Side-chain swaps in a helical minibinder against a lipoprotein

The target, a lipoprotein or possibly one domain of it: MKKFCLLLLAFSVNTFANTDKWNGTYHYYSSEELPGGNVVTIEFILTLTPKKCEYSIAGFQVDKSYICKVKEKNNELYFFKVQSGEKLGKVIFKKGKYYLYSDEVLDSKDNLFFKDKQ

The starting binder, 70 residues long: SEQERLMREVMANSREQQAAEGKLEEFDRLFPTVKELFEKEVAEKGELSKKELGKVFFKHYVQTARAANQ

In silico complex, binder last:
Amino acid sequence: MKKFCLLLLAFSVNTFANTDKWNGTYHYYSSEELPGGNVVTIEFILTLTPKKCEYSIAGFQVDKSYICKVKEKNNELYFFKVQSGEKLGKVIFKKGKYYLYSDEVLDSKDNLFFKDKQ
Amino acid sequence: SEQERLMREVMANSREQQAAEGKLEEFDRLFPTVKELFEKEVAEKGELSKKELGKVFFKHYVQTARAANQ
Repeated sequence: MKKFCLLLLAFSVNTFANTDKWNGTYHYYSSEELPGGNVVTIEFILTLTPKKCEYSIAGFQVDKSYICKVKEKNNELYFFKVQSGEKLGKVIFKKGKYYLYSDEVLDSKDNLFFKDKQ
Repeated sequence: SEQERLMREVMANSREQQAAEGKLEEFDRLFPTVKELFEKEVAEKGELSKKELGKVFFKHYVQTARAANQ
């Protein structure tokens, strides 16, 4: 009686292969037109792996980068400065898309955060 | 065209911003590559606002700068 036991093992593997929706590198570009017509831009980059959180903000009058730690709650991922615990921002996953909320975003609270292909 | 004028203005403003930070030599070195990528993406997307043009240019600038520093 050879046996259906091998088939049961095959079902288990598929469930765990797709569990970490947060890992990857994300980009957002925020822009504003100033009085006088000049356009200024800020780039936001978040890099997440199981062991690493790095967050950078670079562009018009800002150049900051942080090592961070994360806390997930209810399809929201909060990220904080490692040393001080100060909140840097959050990412919301909604309907298959990611949205960045961070204080340096120039003009919007619901910003589509572009996740790089892995 | 108006699109071409806005693109030139964005490129000139970007050069002025980098020059004010003392980065003009780096900007001018990277600019031929950045301009080509910028014009290609704008051609693919059609007419963009000045703000959108600024985003596209800055994206290519920082990505090109990172590639050059590897």

The site lay mostly on the target's β-strands, taking in H27, Y29 to E33, G37 to E43, I45 and A58, along with the loop residues G59, F60, Q61 and D107. It offered a mix of acidic side chains, aromatic and aliphatic surface, and backbone groups open to hydrogen bonding. All structures and binding effects described here were predicted by computer, and none was measured. The starting binder could not be placed on the target with any confidence.

Step 1 was A20->G, in the binder's first helix, and it was predicted to strengthen binding. The binder now took up a defined position on the target, but G20 itself made no lasting contact there. Glycine removes a methyl group and frees the backbone, so the effect may have come through the binder's own shape; the contacts did not explain it. The swap was kept, and this became the best design so far.

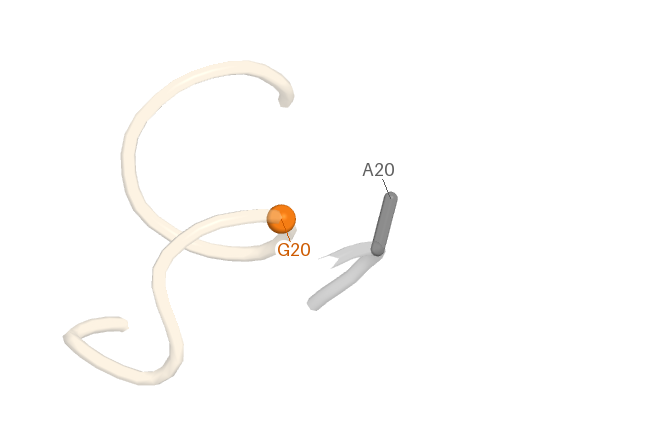
A20->G, with no target residue near enough to draw; in the close-ups the old side chain is gray, the new one orange and the target's residues blue. Each close-up shows one of several predicted models, with close polar atoms joined by dashes; the description keeps to bonds found in a majority of the models.

In step 2, F58->H in the third helix was predicted to weaken binding. The phenylalanine had rested against the target's Y29, T41, I42 and E43, and with histidine the binder's position became uncertain again. A smaller, more polar ring probably covered this patch less well, at a stage when the interface may have had little to spare. F58 stayed.

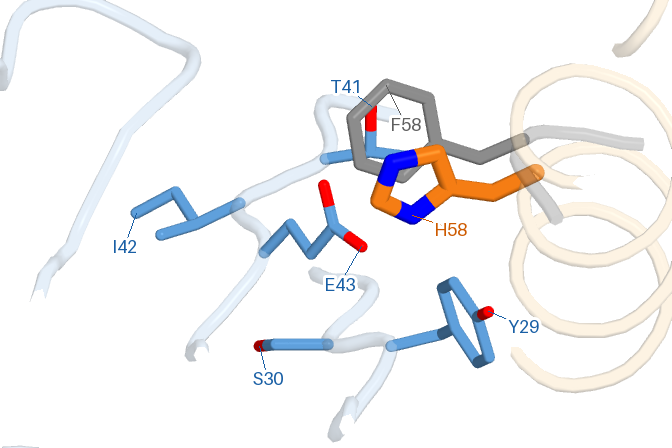
F58->H, with the target's Y29, S30, T41, I42 and E43.

Step 3 tried K50->L, also in the third helix, and predicted binding was much weaker. The lysine had hydrogen-bonded to the backbone of the target's G37 while lying against V39. Leucine can offer a greasy surface to a valine, but its side chain cannot donate a hydrogen bond, which may be why no reliable binding arrangement emerged. The swap was dropped.

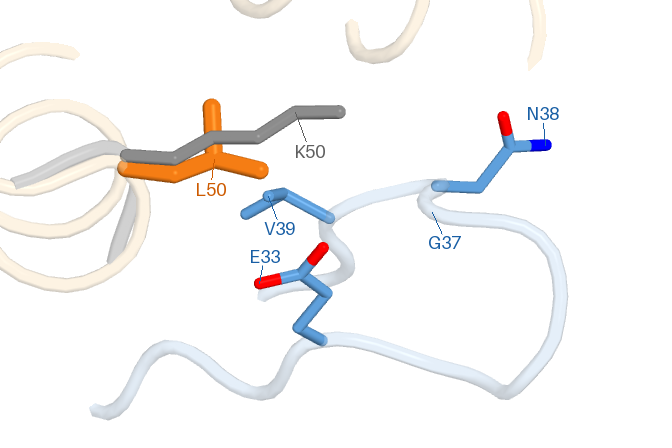
K50->L, with the variant laid onto the earlier design's pose, beside the target's E33, G37, N38 and V39.

Step 4 combined Q17->Y/F58->Q/K59->Y/R66->Y, and the variant was predicted to bind far worse. The binder's Q17 had hydrogen-bonded to both the side chain and the backbone of the target's T41 and had touched F60. In the binder's third helix, F58 had covered the patch around T41, K59 had leaned on Y29, and R66 had formed a salt bridge with E43. With a ring and two positive charges removed and three bulky tyrosines added, the binder had no dependable placement. No single swap could be blamed, and none was kept.

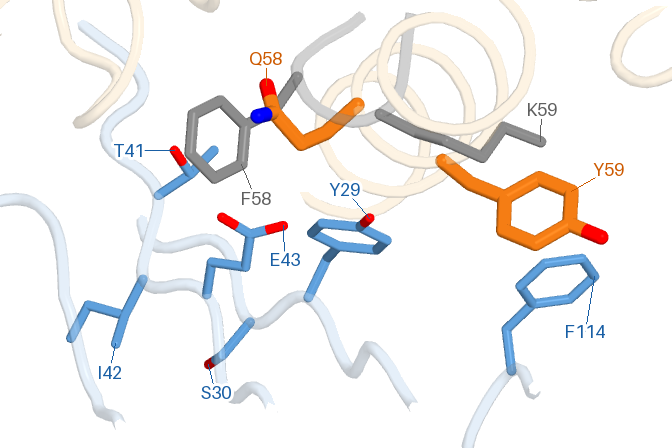
F58->Q and K59->Y, with the target's Y29, S30, T41, I42, E43 and F114.

In step 5, K59->E alone was predicted to diminish binding sharply. The lysine's contact had been with the target's Y29, whose ring suits a long, positively charged neighbour, and the glutamate variant could not be docked convincingly. Glutamate is shorter and brings a negative charge to a face that already carries E43, so both lost contact and repulsion were plausible causes. K59 was retained.

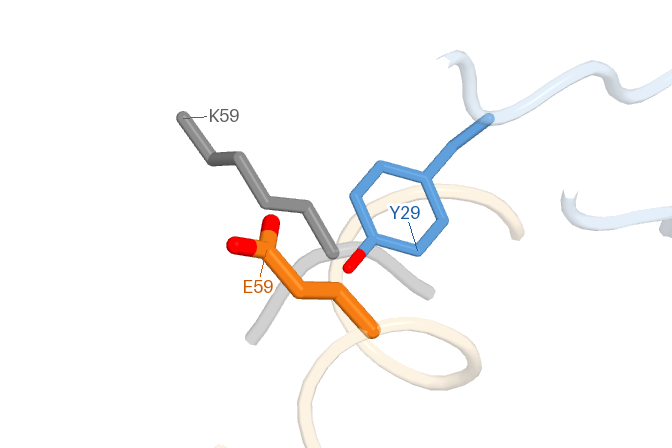
K59->E, with the target's Y29.

Step 6 made the swap V62->R in the third helix, and the design was predicted to bind far better. Valine had touched the target's Y29, whereas arginine lay along E43 and formed a salt bridge with it. Its length and charge seemed well matched to that acid, which the binder's R66 had also engaged from one helical turn away.

The rest of the interface adjusted too. The binder's K50 gained a salt bridge with the target's E33, K51 settled against E32, and Q17 bonded to the backbone of V39. Meanwhile the binder's N13 lost its snug fit against N38 and its bond to the V39 backbone, and E16 lost a hydrogen bond to N38. The predicted gain may therefore have reflected a reseating of the binder as well as the new ion pair. With G20 and R62, this was now the best design so far.

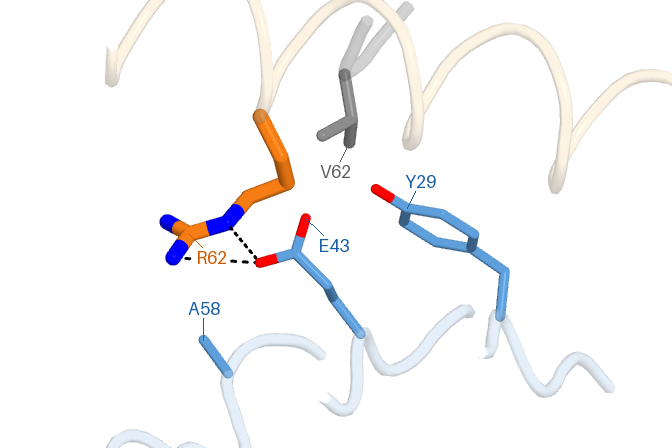
V62->R, with the target's Y29, E43 and A58.

With F58->E in step 7, predicted binding was much weaker. The ring had by now spanned the target's Y29, T41, I42, E43, A58 and G59. Glutamate reached only Y29 and T41, though it added a hydrogen bond to T41. Elsewhere, the binder's N13 regained its earlier contacts and R62 touched Y29, but the bond from Q17 to the target's V39 and the salt bridge from K50 to E33 were lost. One new hydrogen bond apparently could not make up for a broad ring contact, particularly with an acid placed near the target's E43. The swap was discarded.

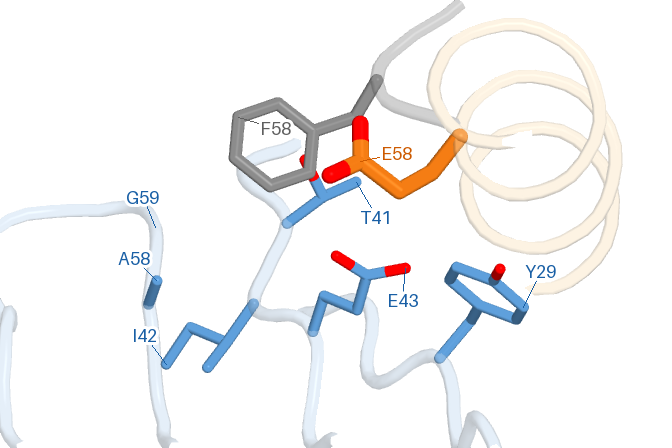
F58->E, with the target's Y29, T41, I42, E43, A58 and G59.

Step 8, N13->Q in the first helix, left predicted binding about the same. Asparagine had hydrogen-bonded to the target's N38. Glutamine, one carbon longer, kept that bond, fitted against N38 and also reached the backbone of V39. However, the salt bridge between the binder's K50 and the target's E33 disappeared, perhaps cancelling the local gain. The swap was not carried forward at this step.

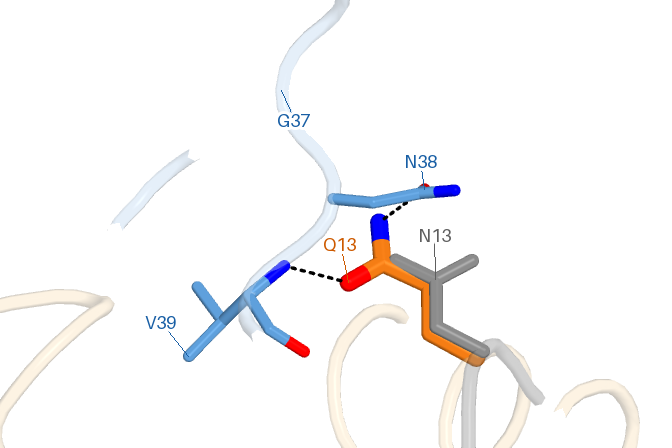
N13->Q, with the target's G37, N38 and V39.

Step 9 brought together N13->Q/S14->K/E16->V/L24->E, and the set was predicted to boost binding. In place of asparagine's bond to the target's N38, Q13 bonded to the backbone of G37 and V39 and rested against N38. Serine 14 had made no stable contact, while the longer K14 hydrogen-bonded to the V39 backbone and to T41. The binder's position 16, in the first helix, and position 24, in the second, had no persistent contact with the target before or after.

Since N13->Q alone had been neutral, the gain seemed to need at least one of the other swaps. The new bonds from K14 were the most visible candidate, but no variant tested that swap separately. All four were carried into the best design so far.

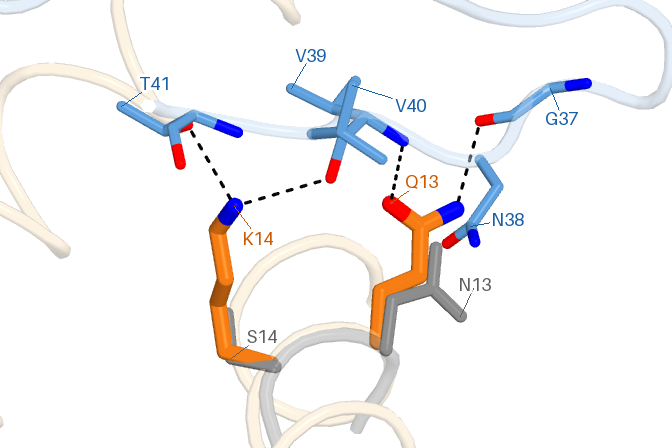
N13->Q and S14->K, with the target's G37, N38, V39, V40 and T41.

Step 10, Q13->A/K50->E/F58->Y/Q63->E, was expected to hurt binding badly, and the binder no longer had a trustworthy position on the target. Alanine could not make the backbone bonds of the binder's Q13. K50 had paired with the target's E33, bonded to G37 and lain against V39, so glutamate there set like charges side by side. F58 had covered its usual patch, and Q63 had only grazed the target's Y29. The charge reversal and the lost amide were reasonable suspects, but the four effects could not be separated, and the set was dropped.

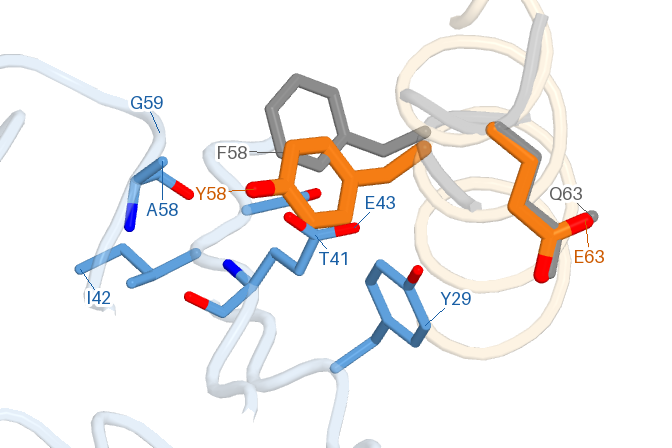
F58->Y and Q63->E, with the variant laid onto the earlier design's pose, beside the target's Y29, T41, I42, E43, A58 and G59.

Step 11 returned to F58->H, and this time predicted binding was essentially unchanged. Histidine kept the contacts with the target's Y29, T41, I42 and E43, gave up G59 and hydrogen-bonded to the backbone of A58. The binder's K14 lost both its hydrogen bonds. In exchange, E21 bonded to the backbone of the target's Q61, K23 paired with the target's D63, and the backbone of the binder's G54 bonded to T41. The contrast with step 2 suggested that a better-anchored interface could tolerate a more polar ring. F58 remained in place.

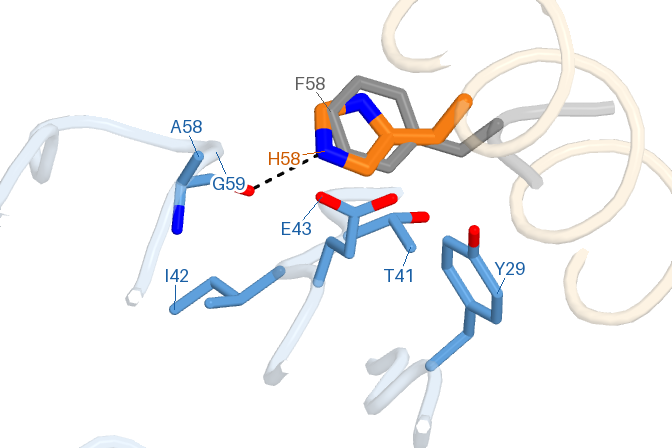
F58->H, with the target's Y29, T41, I42, E43, A58 and G59.

In step 12, R66->N in the third helix was predicted to weaken binding. Arginine had formed a salt bridge with the target's E43, and the short, neutral asparagine held no regular contact. A new bond from the binder's E21 to the backbone of the target's Q61 did not compensate. Even with R62 present, a second positive charge at E43 appeared to be useful, and R66 was kept.

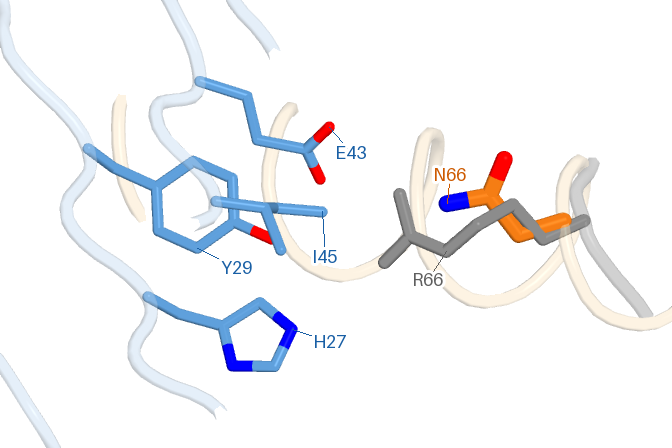
R66->N, with the target's H27, Y29, E43 and I45.

Step 13 was E21->T, in the first helix, with no appreciable change in predicted binding. Glutamate had only brushed the target's G59 and Q61, and threonine made no sustained contact. This position at the rim seemed to contribute little, and the swap was not adopted.

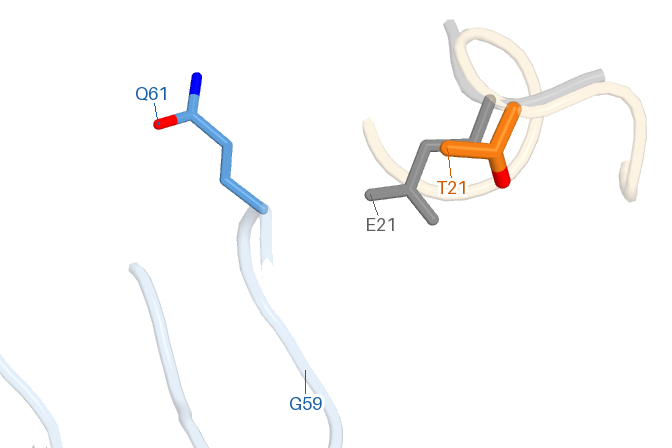
E21->T, with the target's G59 and Q61.

The K51->Y variant of step 14 was predicted to bind much worse. In the third helix, this lysine had lain against the target's E32 and E33 while its backbone hydrogen-bonded to S31. Tyrosine preserved the backbone bond, but its side chain met the target's S31, D107 and K109 instead. Although K51 had formed no salt bridge, a flexible, positive side chain probably suited the two glutamates better than a rigid, neutral ring. The lysine stayed.

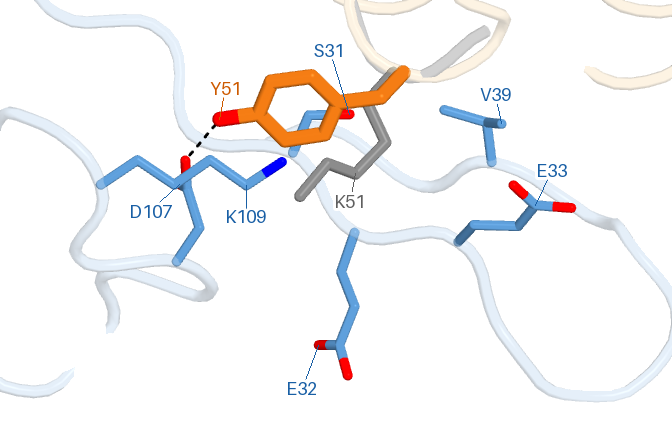
K51->Y, with the target's S31, E32, E33, V39, D107 and K109.

Step 15 tested F58->Y on its own, and the design was predicted to bind about as well as before. Tyrosine still covered the target's Y29, T41, E43 and G59, losing only I42, and its hydroxyl added no hydrogen bond. This fitted a need for a ring at this position, and suggested that the loss in step 10 owed more to the other swaps or to their combination. The best design so far kept its phenylalanine.

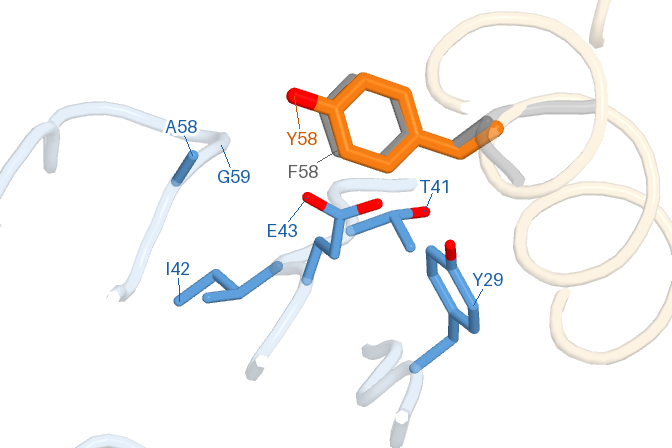
F58->Y, with the target's Y29, T41, I42, E43, A58 and G59.

In step 16, Q13->H was predicted to weaken binding greatly. Glutamine had bonded to the backbone of the target's G37 and V39 and nestled against N38. Histidine ended up in faint contact with H27, Y29 and E43, on another part of the site, indicating that the binder had shifted. The binder's K51 also lost its backbone bond to S31, and F58 lost touch with I42. A stiff ring may have been unable to bond along the strand as the amides of asparagine and glutamine had. The swap was dropped.

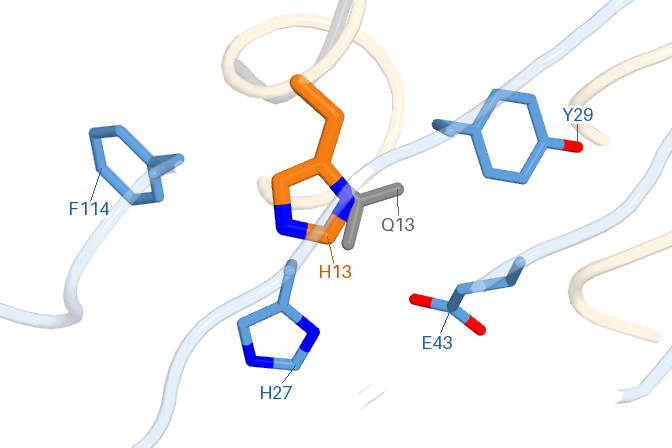
Q13->H, with the old binder laid onto the new pose, beside the target's H27, Y29, E43 and F114.

The best design overall was the one from step 9, carrying N13->Q/S14->K/E16->V/A20->G/L24->E/V62->R. It was predicted to bind far better than the starting binder, and its interface was modelled with confidence.

Its sequence: SEQERLMREVMAQKRVQQAGEGKEEEFDRLFPTVKELFEKEVAEKGELSKKELGKVFFKHYRQTARAANQ

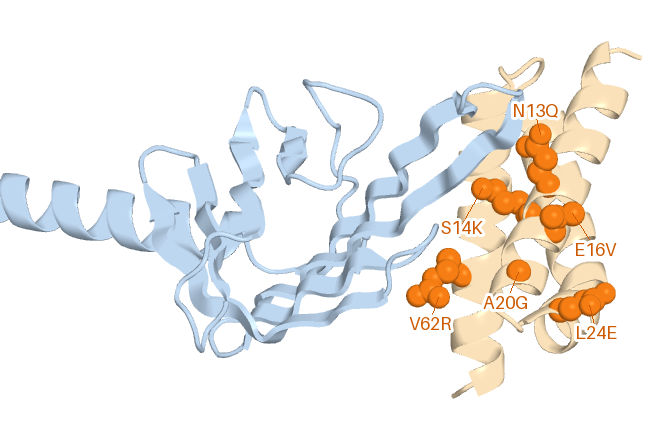
The whole final complex, with the target pale blue, the binder pale orange and the side chains that differ from the start as orange spheres.

For this target, the predictions favored a positively charged third helix with an aromatic ring at its centre. The binder's R62 and R66 both paired with the target's E43, K50 paired with E33 and bonded to the G37 backbone, and K51 lay along E32 and E33. The binder's K55 and K59 flanked the target's Y29, although K55 was never varied. Position 58 favored a ring over the target's Y29, T41, I42 and E43, with tyrosine and histidine comparable to phenylalanine once the rest of the interface was established. On the first helix, the predictions favored flexible hydrogen-bond donors facing the target's G37 to T41, supplied by Q13, K14 and Q17, with an amide preferred at position 13. G20 was also favored, for reasons the contacts did not reveal.

The predictions argued against acids at the binder's positions 58 and 59, against exchanging K50, K51 or R66 for the neutral residues tried, and against histidine at position 13. A new hydrogen bond or a new set of contacts was not enough when it came at the cost of the central ring or of a positive charge beside the target's glutamates.